Student: How does a binder grip a surface where greasy patches on helices lie between acidic and polar side chains? That is the problem at this site on ClpS, the ATP-dependent Clp protease adapter protein from Helicobacter hepaticus.

The target sequence is: MAHTAFETSLDTLLEEPKMYRVLLLNDDWTAMDFVARILMEVFDKTSDEATAITLKIHNDGKGVCGIYTYDIAELKMQIVSQMAKQHGYPLRVITEEMP

The starting minibinder is: SSSRFSSSDPAIVLAEQIAELLELIAAILESGDTSPKAKRDIEKWAGFIVFVSEALVEEMRRQAERRRQ

Predicted structure:
């Protein structure tokens, strides 16, 4: 096997920057301090940022947690879903491709 | 958007969030809404006030420690 396979990977240097926003959806059952903790622990928000986003989710029905590449957004969604399941919360997380 | 000019002092932001939560509770109480959803909202906001209050105290301690360094 020749080493030419790595030479044909030039298009990895031209990585397209498709970005996705991760959103948390409001529900009537998930504790707001749990949401704020997720925002701090998974999405690297400060406490004041997390409280503002938590209130936005409650008031508007949804709120943006962060903007990431596809693989990172998917990983963060998995982490949030597992945390919610472990705590018995119906918290939903979704992604949307940025325009 | 209006309060960002203040360098976004985290303690002030947390205190303002407590005030907003209290206003939300007061609005439901003033409306007379006793539905199950209104009750859940009040309970969620009250619990969150406890959380934000603890975060505020911790932030104030952090700021005091930084000023000593």
């Amino acid at each position: 096997m020749a080493h030419t396979a790595f030479e044909t990977s030039l298009d990895t240097l031209l990585e397209e920057p498709k970005m996705y926003r991760v959103l948390l959806l409001n529900d009537d059952w998930t504790a707001m301090d749990f949401v704020a903790r997720i925002l701090m622990e998974v999405f690297d928000k400060t406490s004041d940022e997390a409280t503002a986003i938590t209130l936005k989710i409650h008031n508007d029905g949804k709120g943006v947690c962060g903007i990431y590449t596809y693989d990172i957004a998917e990983l963060k969604m998995q982490i949030v879903s597992q945390m919610a399941k472990q705590h018995g919360y119906p918290l939903r997380v979704i992604t949307e491709e940025m325009p | 958007s209006s309060s960002r000019f203040s360098s976004s002092d985290p303690a002030i932001v947390l205190a303002e969030q407590i005030a907003e939560l209290l206003e939300l509770i007061a609005a439901i109480l003033e409306s007379g809404d006793t539905s199950p959803k209104a009750k859940r909202d009040i309970e969620k906001w009250a619990g969150f006030i406890v959380f934000v209050s603890e975060a505020l105290v911790e932030e104030m301690r952090r700021q005091a420690e930084r000023r000593r360094q």

Tutor: It has to cover the nonpolar patches while leaving polar groups with partners or water. Every structure and binding change here is computed, from a model's assessment of each variant's interface, and none is measured.

Two binder helices share the work. On helix 1, P10, V13 and L14 lie against target D48, while Q17 and L21 reach target L55. On helix 2, W45, F48, F51 and V52 cover a surface that includes target M32, A36, T51 and H58. Binder K37 and R40 form salt bridges with D28 in a target loop. Each round changes the best design so far, which we call the template.

Student: What does A55Q, on helix 2, do?

Tutor: Predicted affinity is higher. The binder's alanine only grazes target S47, whereas glutamine rests against it. A longer side chain with a polar tip plausibly suits this small hydroxyl-bearing neighbor, although no hydrogen bond appears. A55Q enters the template.

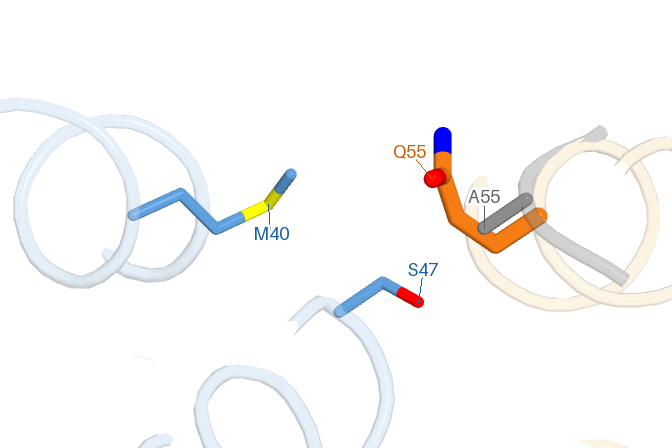
A55Q beside target M40 and S47, with the old side chain in gray, the new one in orange and target residues in blue. Only one of the repeated predictions is pictured each time, with dashes for its possible hydrogen bonds; the text counts only contacts that most of the models share.

Student: And W45R, on the same helix?

Tutor: That gives a far lower predicted affinity. The tryptophan lies against target M32 and H58 and hydrogen-bonds to the histidine. With arginine, the binder cannot be placed reliably. The likely cost is trading a broad ring for a charge beside nonpolar methionine. The template is unchanged.

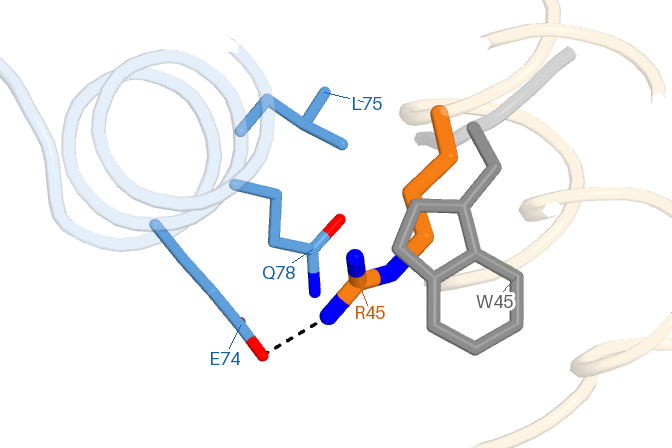
W45R, with the old binder laid onto the new pose and target E74, L75 and Q78 drawn.

Student: How does Q17I, on helix 1, fare?

Tutor: Predicted affinity is much lower, so glutamine stays. Isoleucine still touches target T51, A52 and L55, but cannot make glutamine's hydrogen bonds to target T51 and the backbone of D48. Other contacts shift too, with binder L21 leaving target L55 and binder F48 leaving target A36. A rigid, branched hydrophobe may alter how the helices settle.

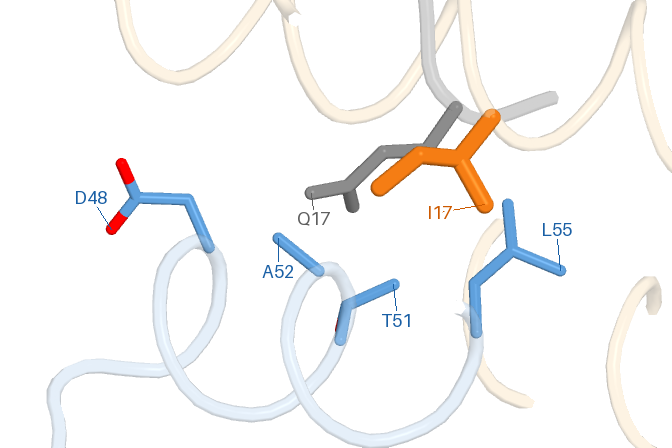
Q17I with target D48, T51, A52 and L55.

Student: What if Q55N shortens the binder's amide side chain?

Tutor: The variant has lower predicted affinity and is dropped. Asparagine meets target S47 just as glutamine does, so that contact alone explains little. Elsewhere, binder P10 loses target D48, and binder Q17 loses its hydrogen bond to target T51. Perhaps the shorter side chain requires a small repositioning.

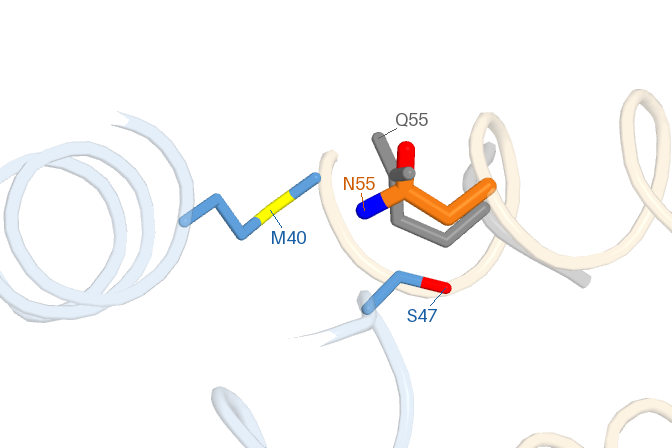
Q55N with target M40 and S47.

Student: What comes of W45M?

Tutor: Predicted affinity rises, and M45 joins Q55 in the template. Methionine keeps the contacts with target M32 and H58 while giving up the hydrogen bond, and binder F51 gains target M40. Taken with the arginine result, this suggests that the position needs nonpolar surface more than a hydrogen-bond donor, and that a flexible chain may fit more easily than a large ring.

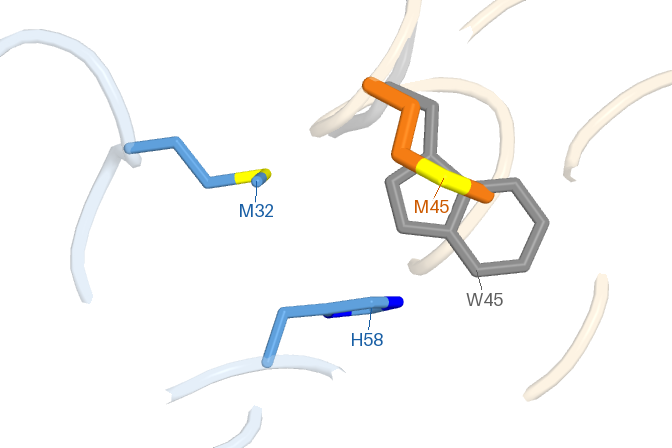
W45M with target M32 and H58.

Student: And L24T, on helix 1?

Tutor: Predicted affinity is about the same. Leucine only brushes target L55 and N59, and threonine makes no lasting contact, so there seems to be little to lose at this edge. The template retains leucine.

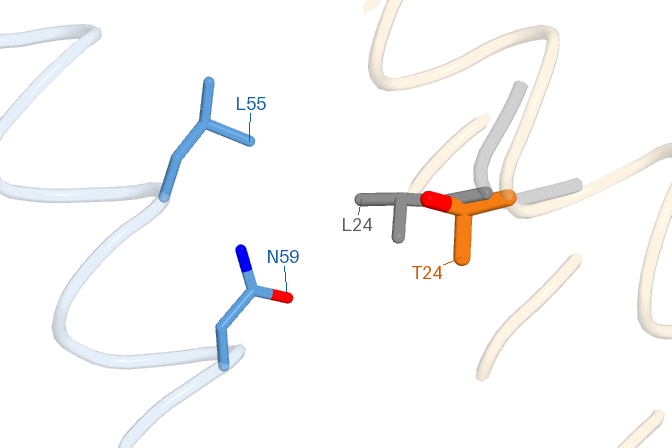
L24T with target L55 and N59.

Student: What happens with V52S, on helix 2?

Tutor: Predicted affinity falls sharply, and the substitution is discarded. Valine sits against target T51, while the serine variant has no dependable binding arrangement. Threonine carries a methyl group as well as a hydroxyl, and valine probably gives it nonpolar cover that serine cannot supply.

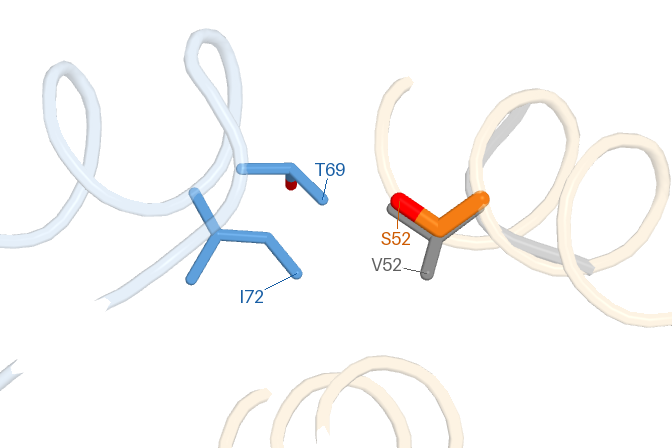
V52S, with the old binder superimposed on the new pose and target T69 and I72 drawn.

Student: What does the V13R round show, over on helix 1?

Tutor: A far lower predicted affinity, so valine remains. Arginine keeps valine's contact with target D48 and even adds a salt bridge to it. However, binder L14 loses that aspartate, and binder Q17 loses both its hydrogen bond to the D48 backbone and its contact with target L55. Accommodating the long side chain may disturb the neighbors more than the charge pair repays.

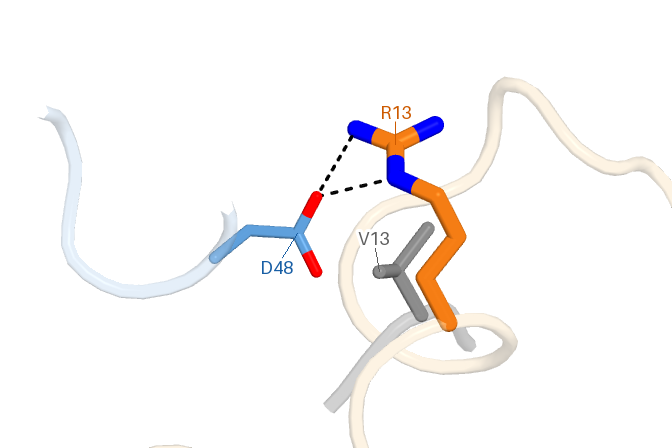
V13R with target D48.

Student: How about Q55L in the binder?

Tutor: Predicted affinity is far lower. Glutamine's contact with target S47 gives way to a complex too uncertain to interpret. Leucine has similar bulk but no polar tip, while asparagine has the tip but less reach, so I infer that both features matter. Q55 stays.

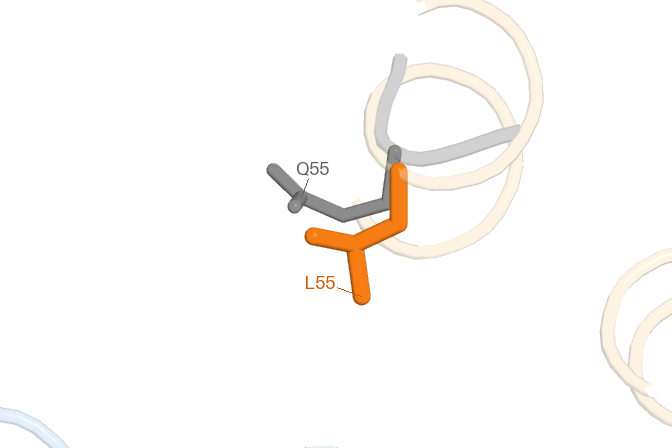
Q55L, with the old binder laid onto the new pose.

Student: Does K44R, on helix 2, change anything?

Tutor: Predicted affinity is probably lower, though there is some doubt. Both side chains hydrogen-bond to the backbone of target D27 and T30 and touch target M32. Arginine adds contact with target D28, but binder Q17 loses its hydrogen bond to the target D48 backbone. The extra loop contact brings no evident benefit, and lysine is kept.

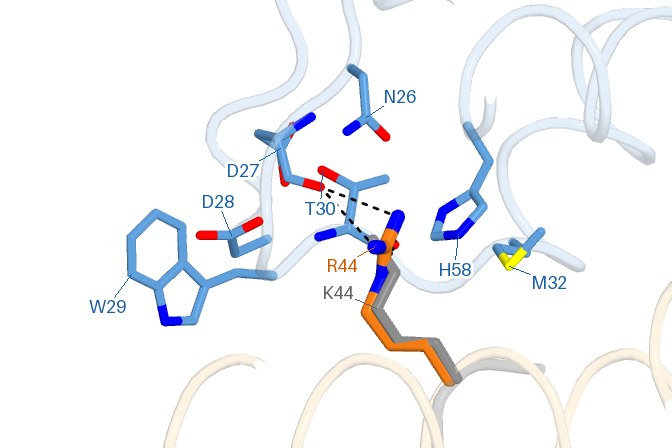
K44R with target N26, D27, D28, W29, T30, M32 and H58.

Student: And D41E, one turn away?

Tutor: Here predicted affinity is lower. The binder's aspartate touches target H58 and sits near the like charge of target D28. Glutamate escapes that pairing and hydrogen-bonds to H58, which looks attractive locally. Binder K44 meanwhile loses its bond to the target T30 backbone, but the contacts do not clearly account for the decline. D41 stays.

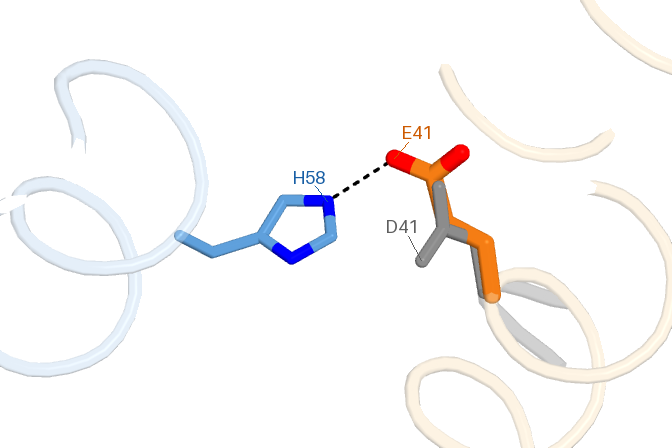
D41E with target H58.

Student: What does L24R do?

Tutor: It lowers predicted affinity and is left out. Where leucine skims target L55 and N59, arginine hydrogen-bonds to N59. Along helix 2, however, binder R40 loses target W29 and binder F51 loses target R37. A long, charged residue at this edge may shift the fit elsewhere.

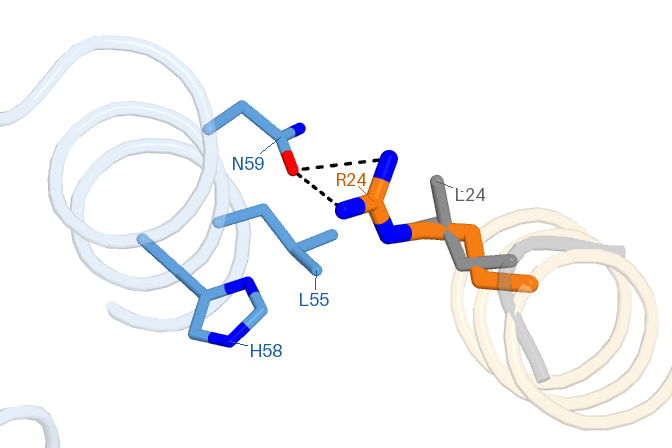
L24R with target L55, H58 and N59.

Student: What about V50P, within helix 2?

Tutor: Predicted affinity is essentially unchanged. Neither residue keeps up any contact with the target, which may explain the tolerance. Proline usually strains a helix, so this is weak reassurance about folding. The template keeps valine.

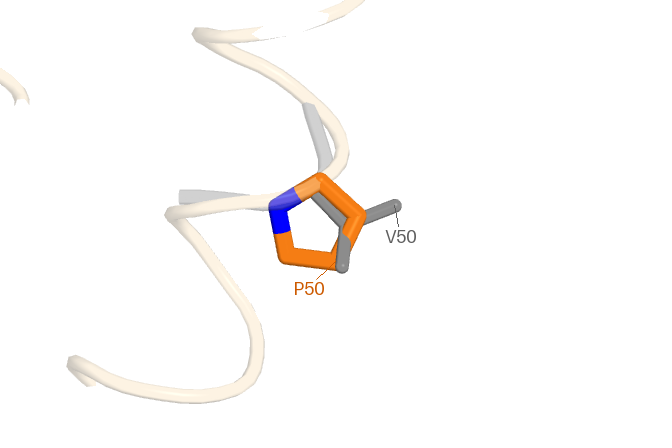
A close-up of V50P in the binder.

Student: And L24Q?

Tutor: Predicted affinity stays roughly level, and leucine remains. Glutamine replaces leucine's glancing contacts with a hydrogen bond to target N59, as arginine does, so that bond apparently adds little. Binder R40 loses target W29 here too. Arginine's penalty is therefore more plausibly tied to its charge or size than to that lost contact.

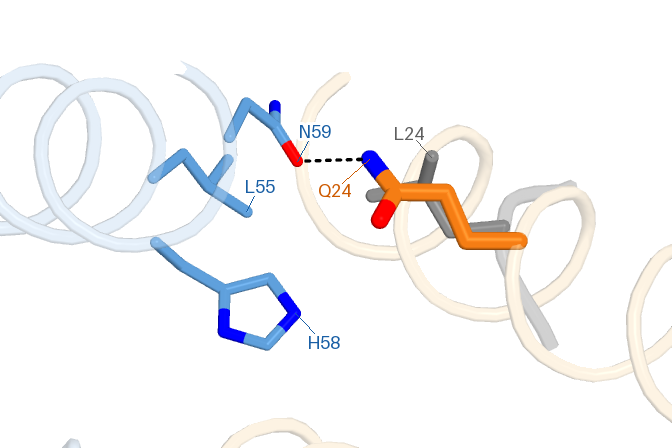
L24Q with target L55, H58 and N59.

Student: How does L22R, also on helix 1, turn out?

Tutor: Predicted affinity is much lower, so it is rejected. This leucine has no consistent contact with the target, yet with arginine the binder finds no trustworthy placement. Interface contacts cannot explain that. Leucine may support the binder's own fold, which a charge could disrupt.

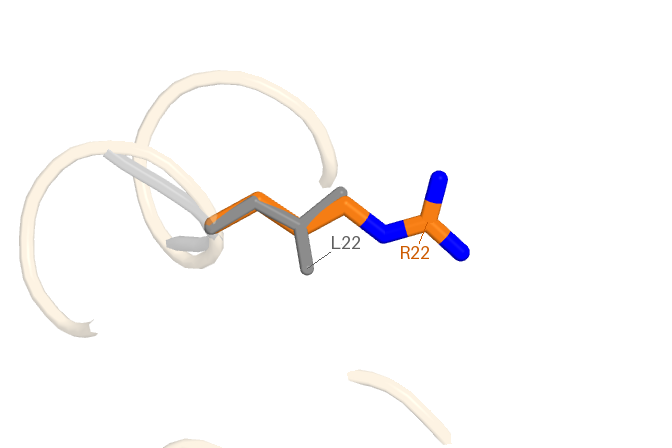
L22R, with the old binder overlaid on the new pose.

Student: What does M45K give?

Tutor: A steep drop in predicted affinity. Methionine lies against target M32 and H58, whereas the lysine variant has no reliable docking. Lysine is also long and flexible, so its charge is the likely problem, as with arginine here. M45 is retained.

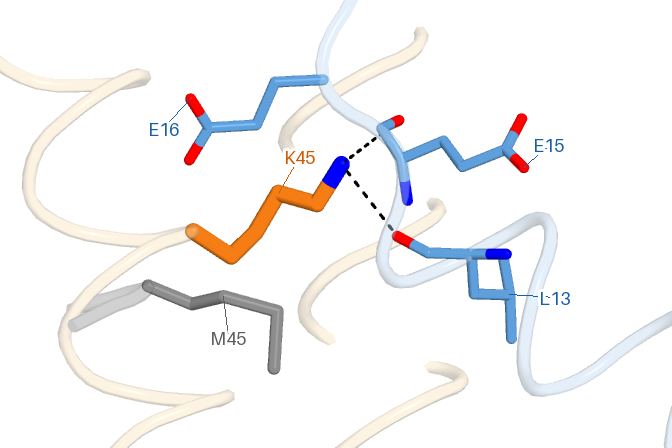
M45K, with the old binder laid onto the new pose and target L13, E15 and E16 drawn.

Student: And Q17S?

Tutor: Predicted affinity is higher, and serine enters the template. Glutamine hydrogen-bonds to the target D48 backbone and presses against target T51 and L55, while serine only lightly meets those last two. In exchange, binder P10 gains target D48 and binder L14 gains target T51. A small polar residue may let helix 1 settle better, which suggests that isoleucine's trouble lies in its shape or greasiness more than in missing hydrogen bonds. Binder M45 also loses target M32, so that contact seems dispensable.

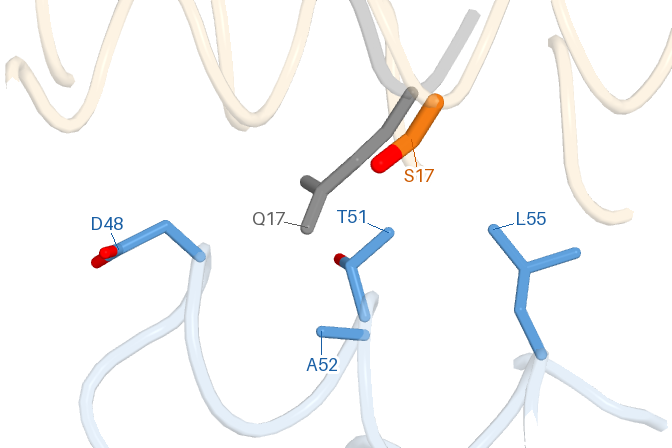
Q17S with target D48, T51, A52 and L55.

Student: What does K44R do on this template?

Tutor: Predicted affinity hardly moves. Arginine preserves lysine's hydrogen bond to the target D27 backbone and its contact with target M32, adding a bond to the target T30 backbone and contact with target D28. Binder L14 loses target T51 and binder F51 loses target M40, possibly offsetting those gains. Lysine stays.

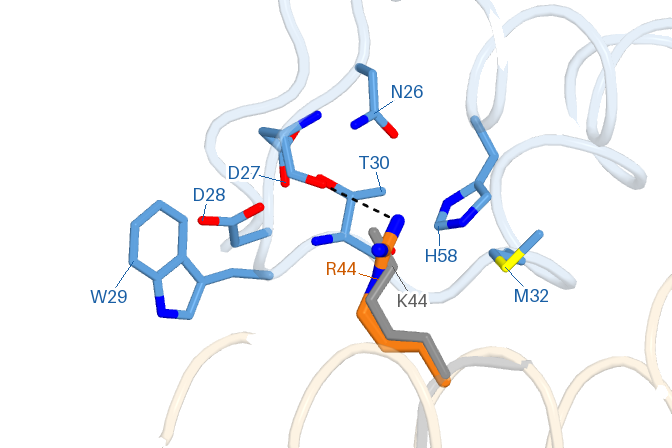
K44R with target N26, D27, D28, W29, T30, M32 and H58.

Student: Which design is best overall?

Tutor: The one carrying A55Q, W45M and Q17S. Its predicted affinity is far higher than the starting design's, and its interface is modelled with confidence.

Its sequence is: SSSRFSSSDPAIVLAESIAELLELIAAILESGDTSPKAKRDIEKMAGFIVFVSEQLVEEMRRQAERRRQ

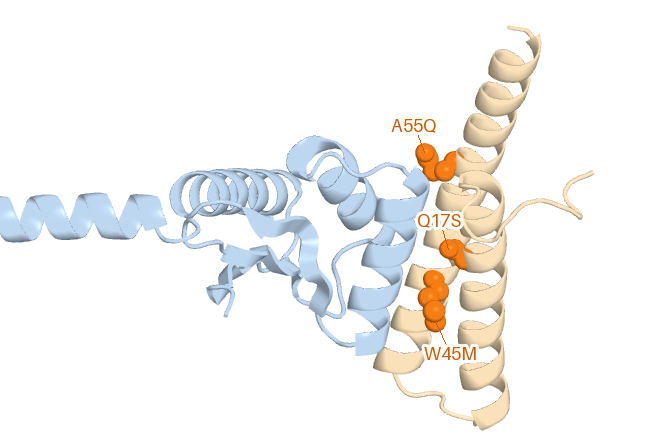
The whole final complex, with the target in pale blue, the binder in pale orange and the side chains that differ from the start as orange spheres.

Student: So what does this target want from a binder?

Tutor: The predictions favor a nonpolar center on helix 2, with methionine at 45 against target H58 and valine at 52 against target T51. Binder F48 covers target M32, D33, A36, T51 and T54, and binder F51 covers target D33, A36, R37 and M40, although no substitution tests either ring.

Around that center, the favored design is polar. Binder K37 and R40, also untested, pair with target D28, and binder K44 bonds to the target D27 backbone, where arginine offers no advantage. Binder position 55 does best with glutamine's reach and polar tip beside target S47. On helix 1, the predictions favor a small serine at 17, with P10, V13 and L14 against target D48, and E20 and L21 against target L55.

They argue against positive charge at binder 45, arginine at 13, 22 or 24, isoleucine at 17, glutamate at 41, serine at 52, and leucine or asparagine at 55. An added hydrogen bond or salt bridge repeatedly fails to raise predicted affinity here, so judge each substitution by how the whole binding face fits.